The target was a Cthe-2314-like HEPN domain-containing protein from Bacillota.

Target sequence: MTLDDFHFMVGQTIMYCQVIEHDVKHIYAAMHVGDFYENLDKIKKWSLGQTVQKLKELDFNSKSHYISANDYNFLKQMTEKRNHWCHQTYQNFLYNKQFLQSKEYADECRKLAHDNGRLLDVCDALEKVRIQAVKDFGRD

Starting nanobody, numbered sequentially along its chain: EVQLVESGGGLVQAGGSLRLSCVASGIIIDNNQMAWYRQPPGNERDWVATIFRESTVYADSVKGRFTVSRDNAKNTLYLQMNSLEPEDTATYYCWDITRRIWGQGTLVTVSS

Structure prediction before any mutation:
Amino acid sequence: MTLDDFHFMVGQTIMYCQVIEHDVKHIYAAMHVGDFYENLDKIKKWSLGQTVQKLKELDFNSKSHYISANDYNFLKQMTEKRNHWCHQTYQNFLYNKQFLQSKEYADECRKLAHDNGRLLDVCDALEKVRIQAVKDFGRD
Amino acid sequence: EVQLVESGGGLVQAGGSLRLSCVASGIIIDNNQMAWYRQPPGNERDWVATIFRESTVYADSVKGRFTVSRDNAKNTLYLQMNSLEPEDTATYYCWDITRRIWGQGTLVTVSS
């Protein structure tokens, strides 16, 4: 993978992580009892991991399971993926002038391509769930 | 009328080769971020390979055996699959990530 393509895909991946975090919080706030905007405010400082765990508990206790078990398992891993792509991605570039030719860079490119596609697929699924949950719980 | 249509699937013996095609219509795929995914019977879709511009990246399970390529003149994405194993048995899907369009899939069965 060229460095320019890597930068582009990292930018996309960061955006997908932010969209997922937004949508998970909105789904939770829609489904939780009480005022929607108060619910959002109460959870705004929750970590992604906390939010996913709380949403899973809420969703699995409901009659309608909005999100699949496989997608919850992936969302649980999202904290590590967000931290890697948002905070740790470029640290390896600091120490190795030949990093672009290294096995470590090839491994990063493989991880990036896989995470990027998985995150987009989850983004699209969660957008549909967010729209439906907001409607079903009368938050629109 | 915007669609991706996969073809080239079929029954092949272990160690054999197949080439899958993904023909796009209603869009231009030049330089797009595109991927091949596969869904084994009764399992989730697994990532196989990604192409973006001229960059290609492969899952470890297919690296060295599979090659993704693009023919811009034919508006077609290819997956060349060599040294096929029974574990490669799946429905193979083409995904234009840039356009957010999935194909309908083509079945590959690898017999032992």
């Amino acid at each position: 993978m060229t460095l320019d393509d890597f930068h582009f895909m990292v930018g996309q991946t960061i955006m997908y992580c932010q969209v997922i975090e937004h949508d998970v919080k909105h789904i939770y706030a829609a489904m939780h009892v009480g005022d929607f905007y108060e619910n959002l405010d109460k959870i705004k400082k929750w970590s992604l991991g906390q939010t996913v765990q709380k949403l899973k508990e809420l969703d699995f206790n409901s009659k309608s399971h909005y999100i699949s078990a496989n997608d919850y398992n992936f969302l649980k891993q999202m904290t590590e993926k967000r931290n890697h792509w948002c905070h740790q991605t470029y640290q390896n570039f600091l120490y190795n002038k030949q990093f672009l030719q290294s096995k470590e860079y090839a491994d990063e490119c493989r991880k990036l391509a896989h995470d990027n596609g998985r995150l987009l697929d989850v983004c699209d699924a969660l957008e549909k769930v967010r729209i439906q949950a907001v409607k079903d719980f009368g938050r629109d | 009328e915007v669609q991706l249509v996969e073809s080239g699937g079929g029954l092949v013996q272990a160690g054999g080769s197949l080439r899958l095609s993904c023909v796009a219509s209603g869009i231009i795929i030049d330089n797009n971020q595109m991927a091949w995914y596969r869904q084994p019977p009764g399992n989730e879709r697994d990532w196989v390979a990604t192409i973006f511009r001229e960059s290609t990246v492969y899952a470890d399970s297919v690296k060295g055996r599979f090659t993704v390529s693009r023919d811009n003149a034919k508006n077609t994405l290819y997956l060349q699959m060599n040294s096929l194993e029974p574990e490669d048995t799946a429905t193979y899907y083409c995904w234009d990530i840039t356009r957010r369009i999935w194909g309908q899939g083509t079945l590959v069965t690898v017999s032992s």

All structures and binding effects here were predicted rather than measured, so experiments might show something different.

Once R53N was made in the binder's CDR2 loop, the nanobody was predicted to grip the target more tightly than the starting design did. Arg53 had formed a salt bridge with the target's Asp5, and the shorter, neutral Asn53 lay against the same aspartate and hydrogen-bonded to it. A positive charge was apparently unnecessary here, although the contacts did not explain the gain. R53N was carried forward.

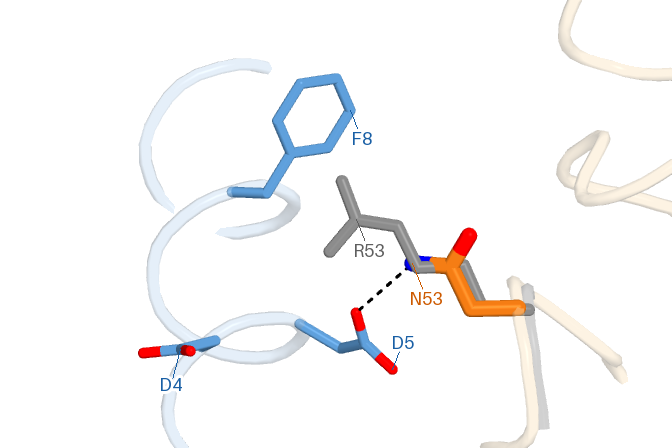
R53N near the target's Asp4, Asp5 and Phe8, with the old side chain in gray, the new one in orange and target residues in blue. Throughout, dashed lines are the polar contacts of just the one model drawn; a bond that most other predictions lack is treated as absent in the text.

There was reason to expect that I97Y, in CDR3, made binding weaker than in the best design so far. Ile97 had only grazed the target's Asn116 and Leu120, whereas Tyr97 rested on Gly117 and Leu120. The binder's Arg100 gained packing against the target's Asp124, but the binder's Trp95 lost its contact with Gly117. The new ring may have competed with the tryptophan for the same stretch of helix. Ile97 stayed.

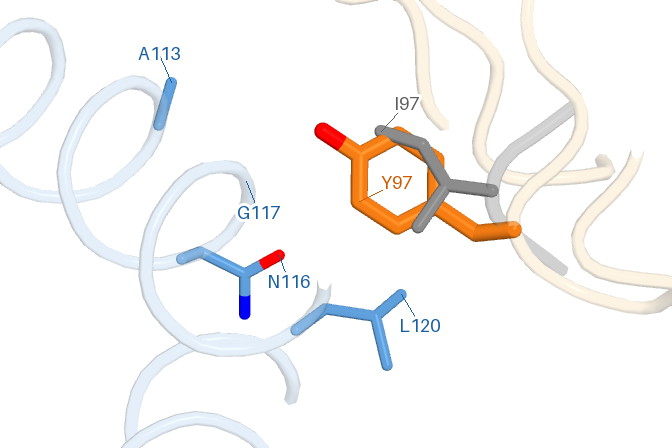
I97Y beside the target's Ala113, Asn116, Gly117 and Leu120.

The W95E variant looked, in the prediction, like a far worse binder than the best design so far. Trp95 had covered the target's Gly117, Leu120 and Asp121. Glycine leaves a shallow opening on a helix surface that a broad ring can fill. Glutamate gave up that packing and placed a negative charge near Asp121, and both changes probably contributed. The tryptophan was retained.

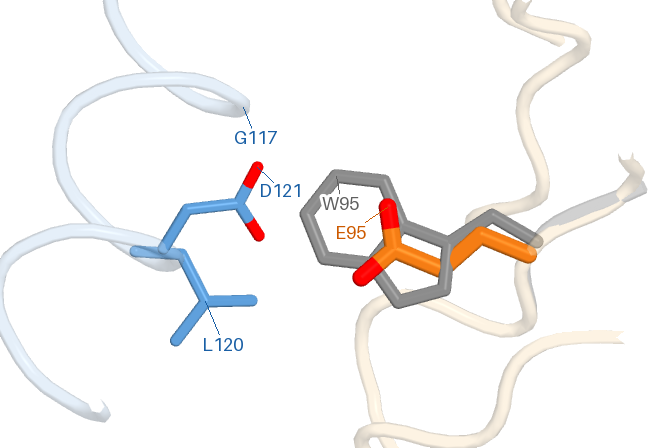
W95E with the target's Gly117, Leu120 and Asp121.

Computationally, the binder carrying N53Y and R100L bound very unfavorably compared with the best design so far. Asn53 had hydrogen-bonded to the target's Asp5, and Arg100 had formed a salt bridge with the target's Asp124, which leucine cannot do. The variant had no reliable placement on the target, so its new contacts were unknown and neither substitution could be singled out. Both were dropped.

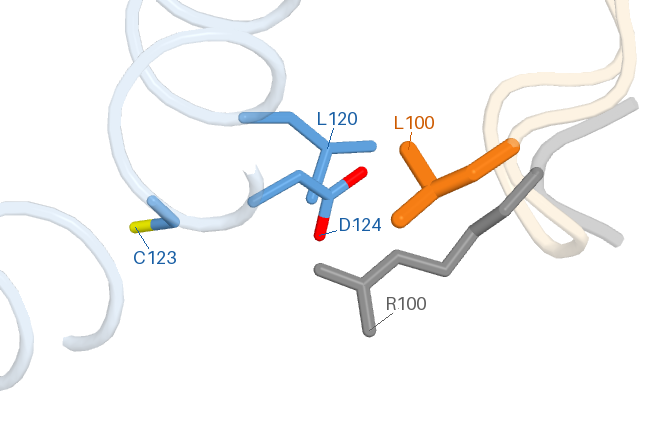
R100L, overlaid on the earlier design's pose, near the target's Leu120, Cys123 and Asp124.

The predicted effect of S55H on binding, judged against the best design so far, was a large reduction. Ser55, in CDR2, had nestled against the target's Met1 and Asp5, hydrogen-bonding to Asp5 and to the backbone of Thr2. With histidine, no dependable binding arrangement emerged. Its ring was probably too large to reproduce the close hydrogen bonding of serine, and Ser55 remained.

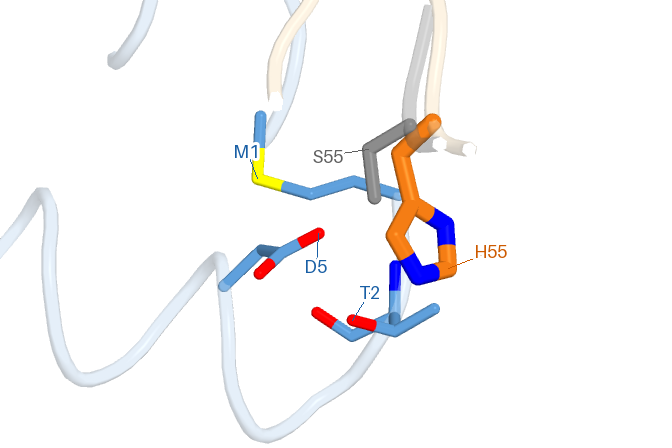
S55H, superimposed on the earlier design's pose, with the target's Met1, Thr2 and Asp5.

Once Q33A in CDR1 and A59S in CDR2 were made, the binder was expected to grip more loosely than the best design so far. Gln33 had touched the target's Met9 and hydrogen-bonded to Gln12 and Asn116, while the binder's Ala59 had brushed the target's Arg110. The variant sat differently, with Ala33 just reaching the target's Ser62 and Ser64, and the binder's Ser59 making no lasting contact. The glutamine's hydrogen bonds may have helped set the orientation, but neither substitution was tested alone. Neither was kept.

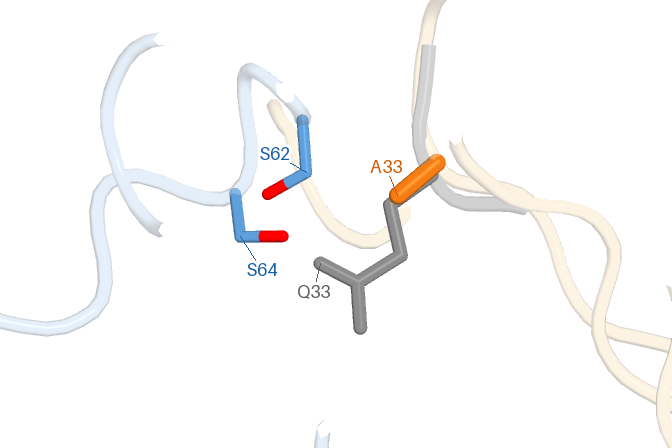
Q33A near the target's Ser62 and Ser64, with the old binder laid onto the new pose.

There was reason to expect that T50K and V57K, both in CDR2, made binding much weaker than in the best design so far. Thr50 had lightly touched the target's Ala113, and Val57 had fitted against the target's Met1, Arg110 and Ala113. The variant could not be positioned with confidence. Long, positive side chains plausibly suited neither the nonpolar surfaces nor the charge of Arg110, though their separate effects were unknown. The pair was discarded.

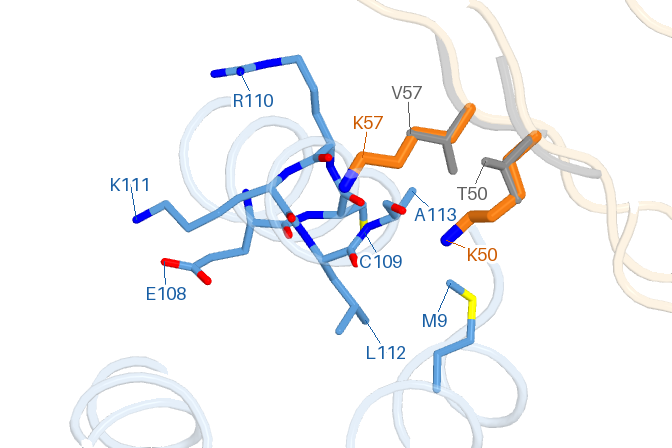
T50K and V57K, overlaid on the earlier design's pose, near target residues including Met9, Cys109, Arg110 and Ala113.

The variant with F52L and T56I, also in CDR2, looked like a better binder in the prediction than the best design so far. Leu52 lay against the target's Asp5, Phe8 and Met9 just as Phe52 had, so that patch did not seem to require an aromatic partner. Binder position 56 made no consistent target contact as either threonine or isoleucine. The contacts did not reveal which substitution helped, and both were carried forward alongside R53N.

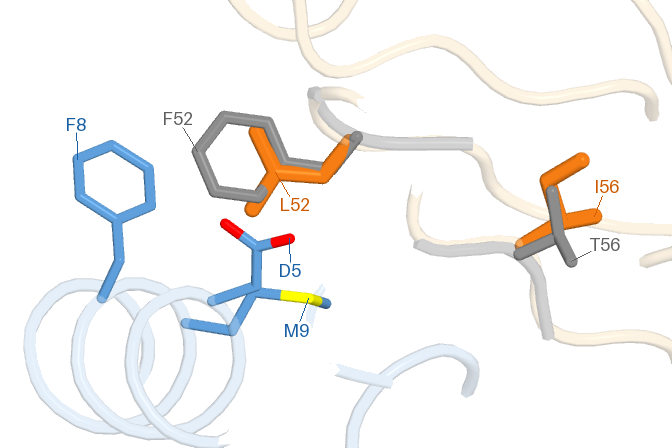
F52L and T56I with the target's Asp5, Phe8 and Met9.

Computationally, the binder carrying Y58S bound comparably to the best design so far. Tyrosine and serine at this CDR2 position each only skimmed the target's Arg110, which suggested that the ring added little to the interface despite its size. With nothing gained, Tyr58 stayed.

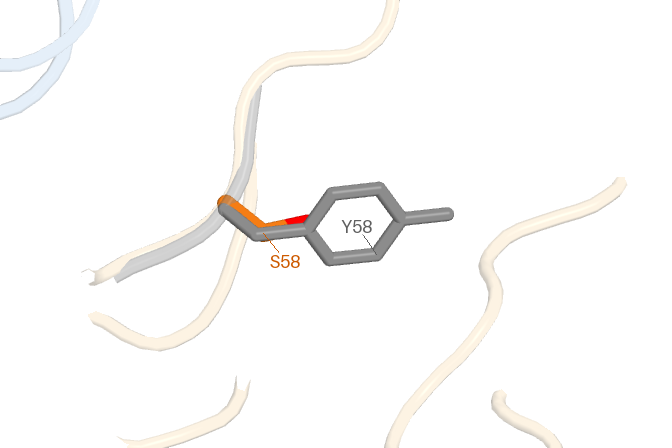
Y58S, with no target residue close enough to be drawn.

The modelled effect of V57A on binding, judged against the best design so far, was a large reduction. Val57 had sat among the target's Met1, Cys109, Arg110 and Ala113, and the alanine variant yielded no trustworthy complex. Alanine is also nonpolar but lacks valine's branches, so filling the space probably mattered as well as being hydrophobic. Valine was retained.

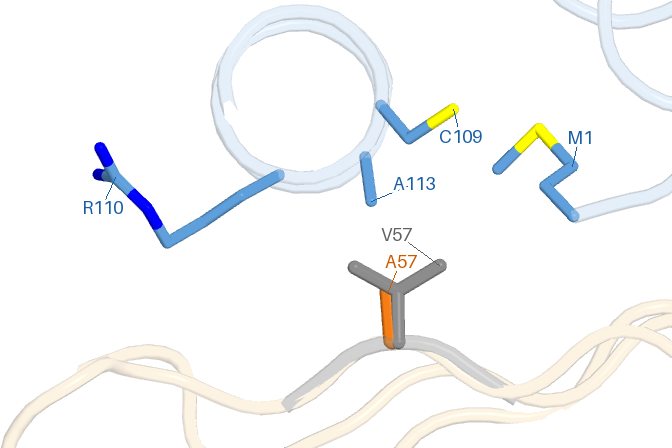
V57A, placed on the earlier design's pose, among the target's Met1, Cys109, Arg110 and Ala113.

Once I97M was made, the binder was predicted to grip more tightly than the best design so far. Ile97 had scarcely reached the target's Leu120, whereas Met97 packed against it. Methionine is longer than isoleucine and more flexible than tyrosine, which may have let it reach the leucine without disturbing the binder's Trp95 as Tyr97 had. I97M was carried forward.

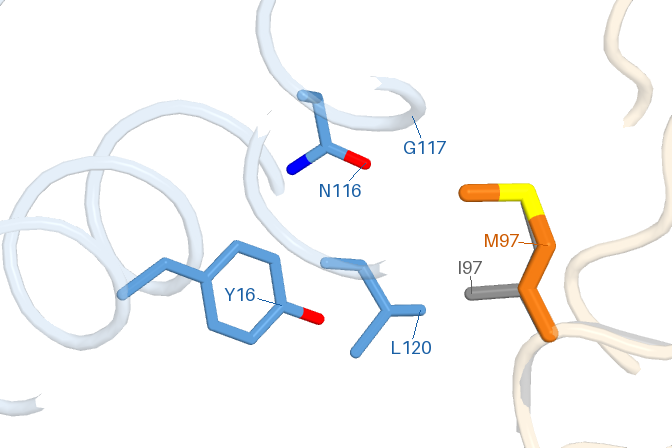
I97M beside the target's Tyr16, Asn116, Gly117 and Leu120.

There was reason to expect that V57N made binding much weaker than in the best design so far. Where valine had packed against the target's Met1, Cys109, Arg110 and Ala113, the asparagine variant found no convincing fit. Asparagine is close to valine in size, so the likely difficulty was burying a polar amide without suitable hydrogen-bond partners. The substitution was dropped.

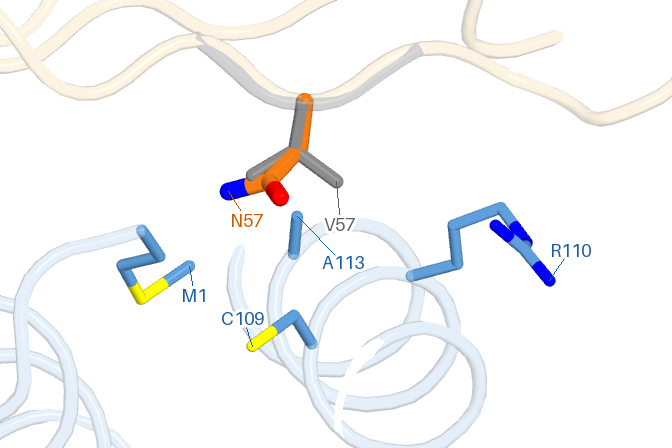
V57N, overlaid on the earlier design's pose, with the target's Met1, Cys109, Arg110 and Ala113.

The L52I variant looked, as modelled, like neither a better nor a worse binder than the best design so far. Isoleucine kept leucine's contacts with the target's Asp5, Phe8 and Met9, suggesting that this patch accepted hydrophobic side chains with different branching. Leu52 stayed.

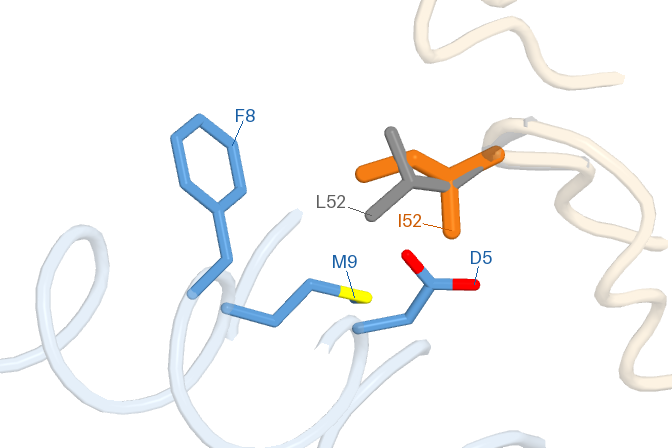
L52I against the target's Asp5, Phe8 and Met9.

Computationally, the binder carrying L52I and V57Y bound very unfavorably compared with the best design so far. Ile52 kept the same contacts and had been neutral alone, which pointed to V57Y. Tyr57 retained valine's packing partners and even added a hydrogen bond to the backbone of the target's Met1. However, the binder's Ser55 lost its hydrogen bonds to the target's Thr2 backbone and Asp5, along with its packing against Asp5. The bulky ring probably shifted the loop, costing more than it added. Neither substitution was kept.

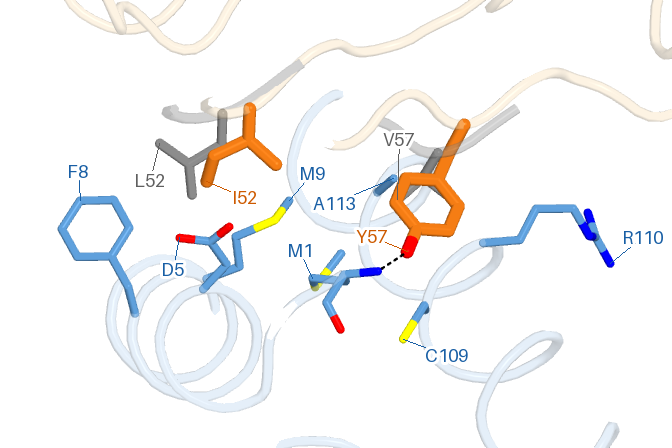
L52I and V57Y with target residues including Met1, Asp5, Phe8, Met9, Arg110 and Ala113.

The predicted effect of M97A and R100G on binding, judged against the best design so far, was a large reduction. Met97 and Arg100 had both leaned on the target's Leu120, and the arginine had paired with the charge of Asp124. Ala97 and Gly100 made only glancing contact with Leu120 and Asp124, respectively, and the binder's Trp95 lost its packing against the target's Asp121. CDR3 seemed to need longer side chains to hold this helix, though the cost could not be divided between the substitutions. Both were discarded.

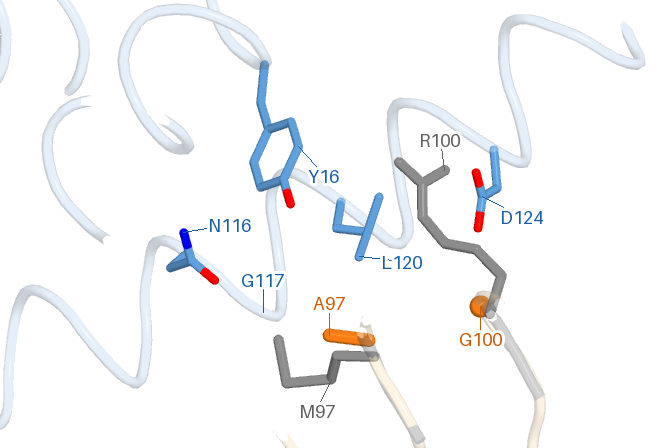
M97A and R100G near the target's Tyr16, Asn116, Gly117, Leu120 and Asp124.

Once S55W and V57E were made, the binder was expected to grip far more loosely than the best design so far. Ser55 had hydrogen-bonded to the target's Thr2 backbone and Asp5, and Val57 had filled the space beside the target's Met1 and Ala113. The variant's position on the target was too uncertain to assign contacts. Either tryptophan's bulk or glutamate's charge could have been responsible, and any attraction to the target's Arg110 apparently did not compensate. The pair was dropped.

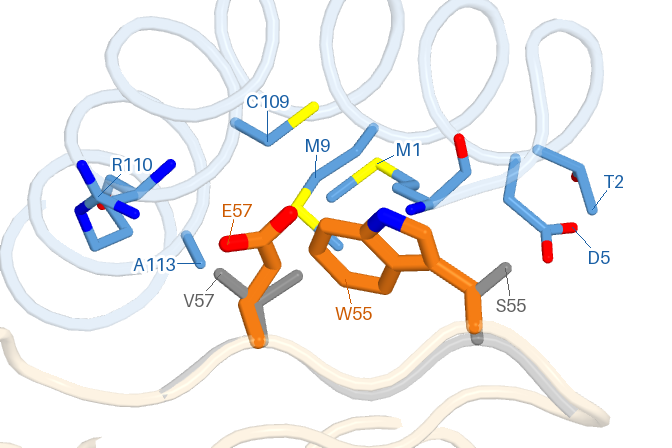
S55W and V57E, superimposed on the earlier design's pose, near target residues including Met1, Thr2, Asp5, Arg110 and Ala113.

There was reason to expect that S55V made binding much weaker than in the best design so far. No reliable complex was obtained. Valine is much smaller than histidine or tryptophan, but it is branched and has no hydroxyl. The site beside the target's Thr2 and Asp5 therefore seemed to favor serine's combination of small size and hydrogen bonding. Ser55 remained.

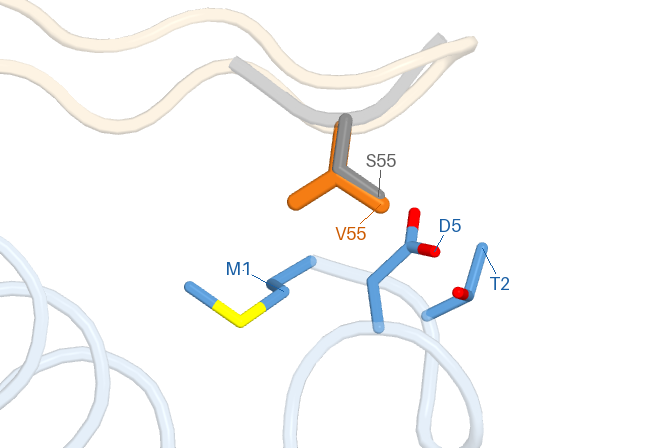
S55V, placed on the earlier design's pose, beside the target's Met1, Thr2 and Asp5.

The variant with N53R and Y58T looked, in the prediction, like neither a better nor a worse binder than the best design so far. Arg53 replaced asparagine's hydrogen bond and packing with a salt bridge to the target's Asp5, while Thr58, like tyrosine, only brushed the target's Arg110. The contacts did not explain why reversing the earlier R53N cost nothing here. Y58T or the intervening substitutions may have altered the balance. Asn53 and Tyr58 stayed.

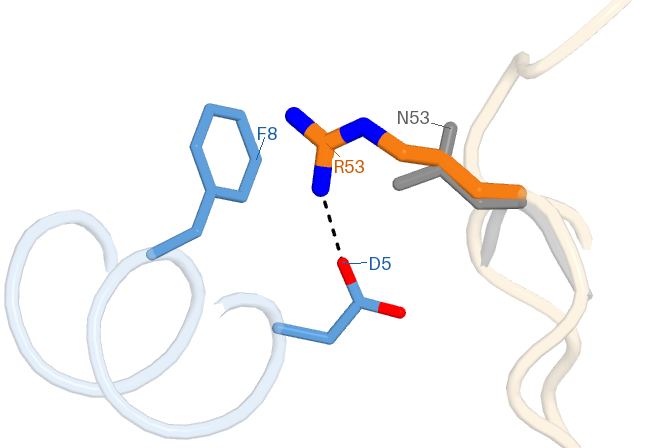
N53R with the target's Asp5 and Phe8.

The best design overall carried R53N, F52L, T56I and I97M. It was predicted to bind far better than the starting nanobody, and its interface was modelled with confidence.

Final sequence: EVQLVESGGGLVQAGGSLRLSCVASGIIIDNNQMAWYRQPPGNERDWVATILNESIVYADSVKGRFTVSRDNAKNTLYLQMNSLEPEDTATYYCWDMTRRIWGQGTLVTVSS

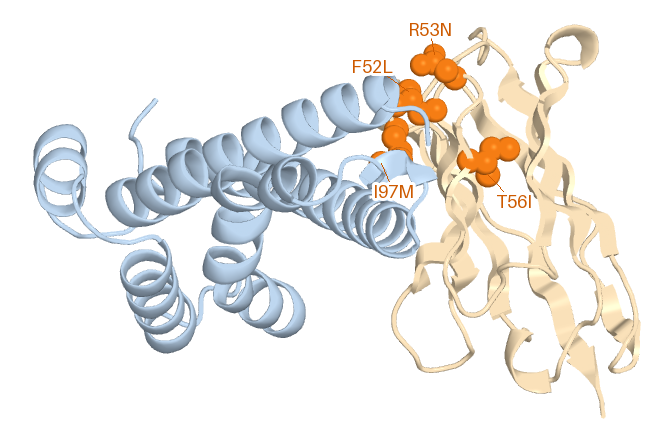
The whole final complex, with the target in pale blue, the binder in pale orange and the side chains that differ from the start as orange spheres.

Taken together, the predictions favored a close fit by CDR2, with a small, hydrogen-bonding serine at binder position 55 for the target's Thr2 backbone and Asp5, and a compact, hydrophobic valine at 57 for the target's Met1, Cys109, Arg110 and Ala113. Binder position 52 accepted leucine or isoleucine against the target's Phe8 and Met9. Position 53 suited a polar partner for Asp5, with asparagine ahead of arginine when compared alone, while position 58 tolerated smaller side chains.

In CDR3, the predictions favored a broad tryptophan at 95 over the target's Gly117, a flexible methionine at 97 against the target's Leu120 and, on the evidence of paired substitutions only, an arginine at 100 facing the target's Asp124. The same caveat applied to the binder's Gln33, which hydrogen-bonded to the target's Gln12 and Asn116. The framework's Trp47 packed against the target's Arg110, Ala113 and His114, and the framework's Asp60 formed a salt bridge with Arg110, while the binder's Lys63 put a like charge near that arginine. None of these framework positions was varied.

The predictions disfavored bulk or loss of the hydroxyl at binder position 55, smaller, polar, charged or aromatic replacements at 57, a negative charge at 95, tyrosine at 97, and shortening 97 and 100 together. They also argued against gaining a new contact at the expense of a neighbor's existing ones.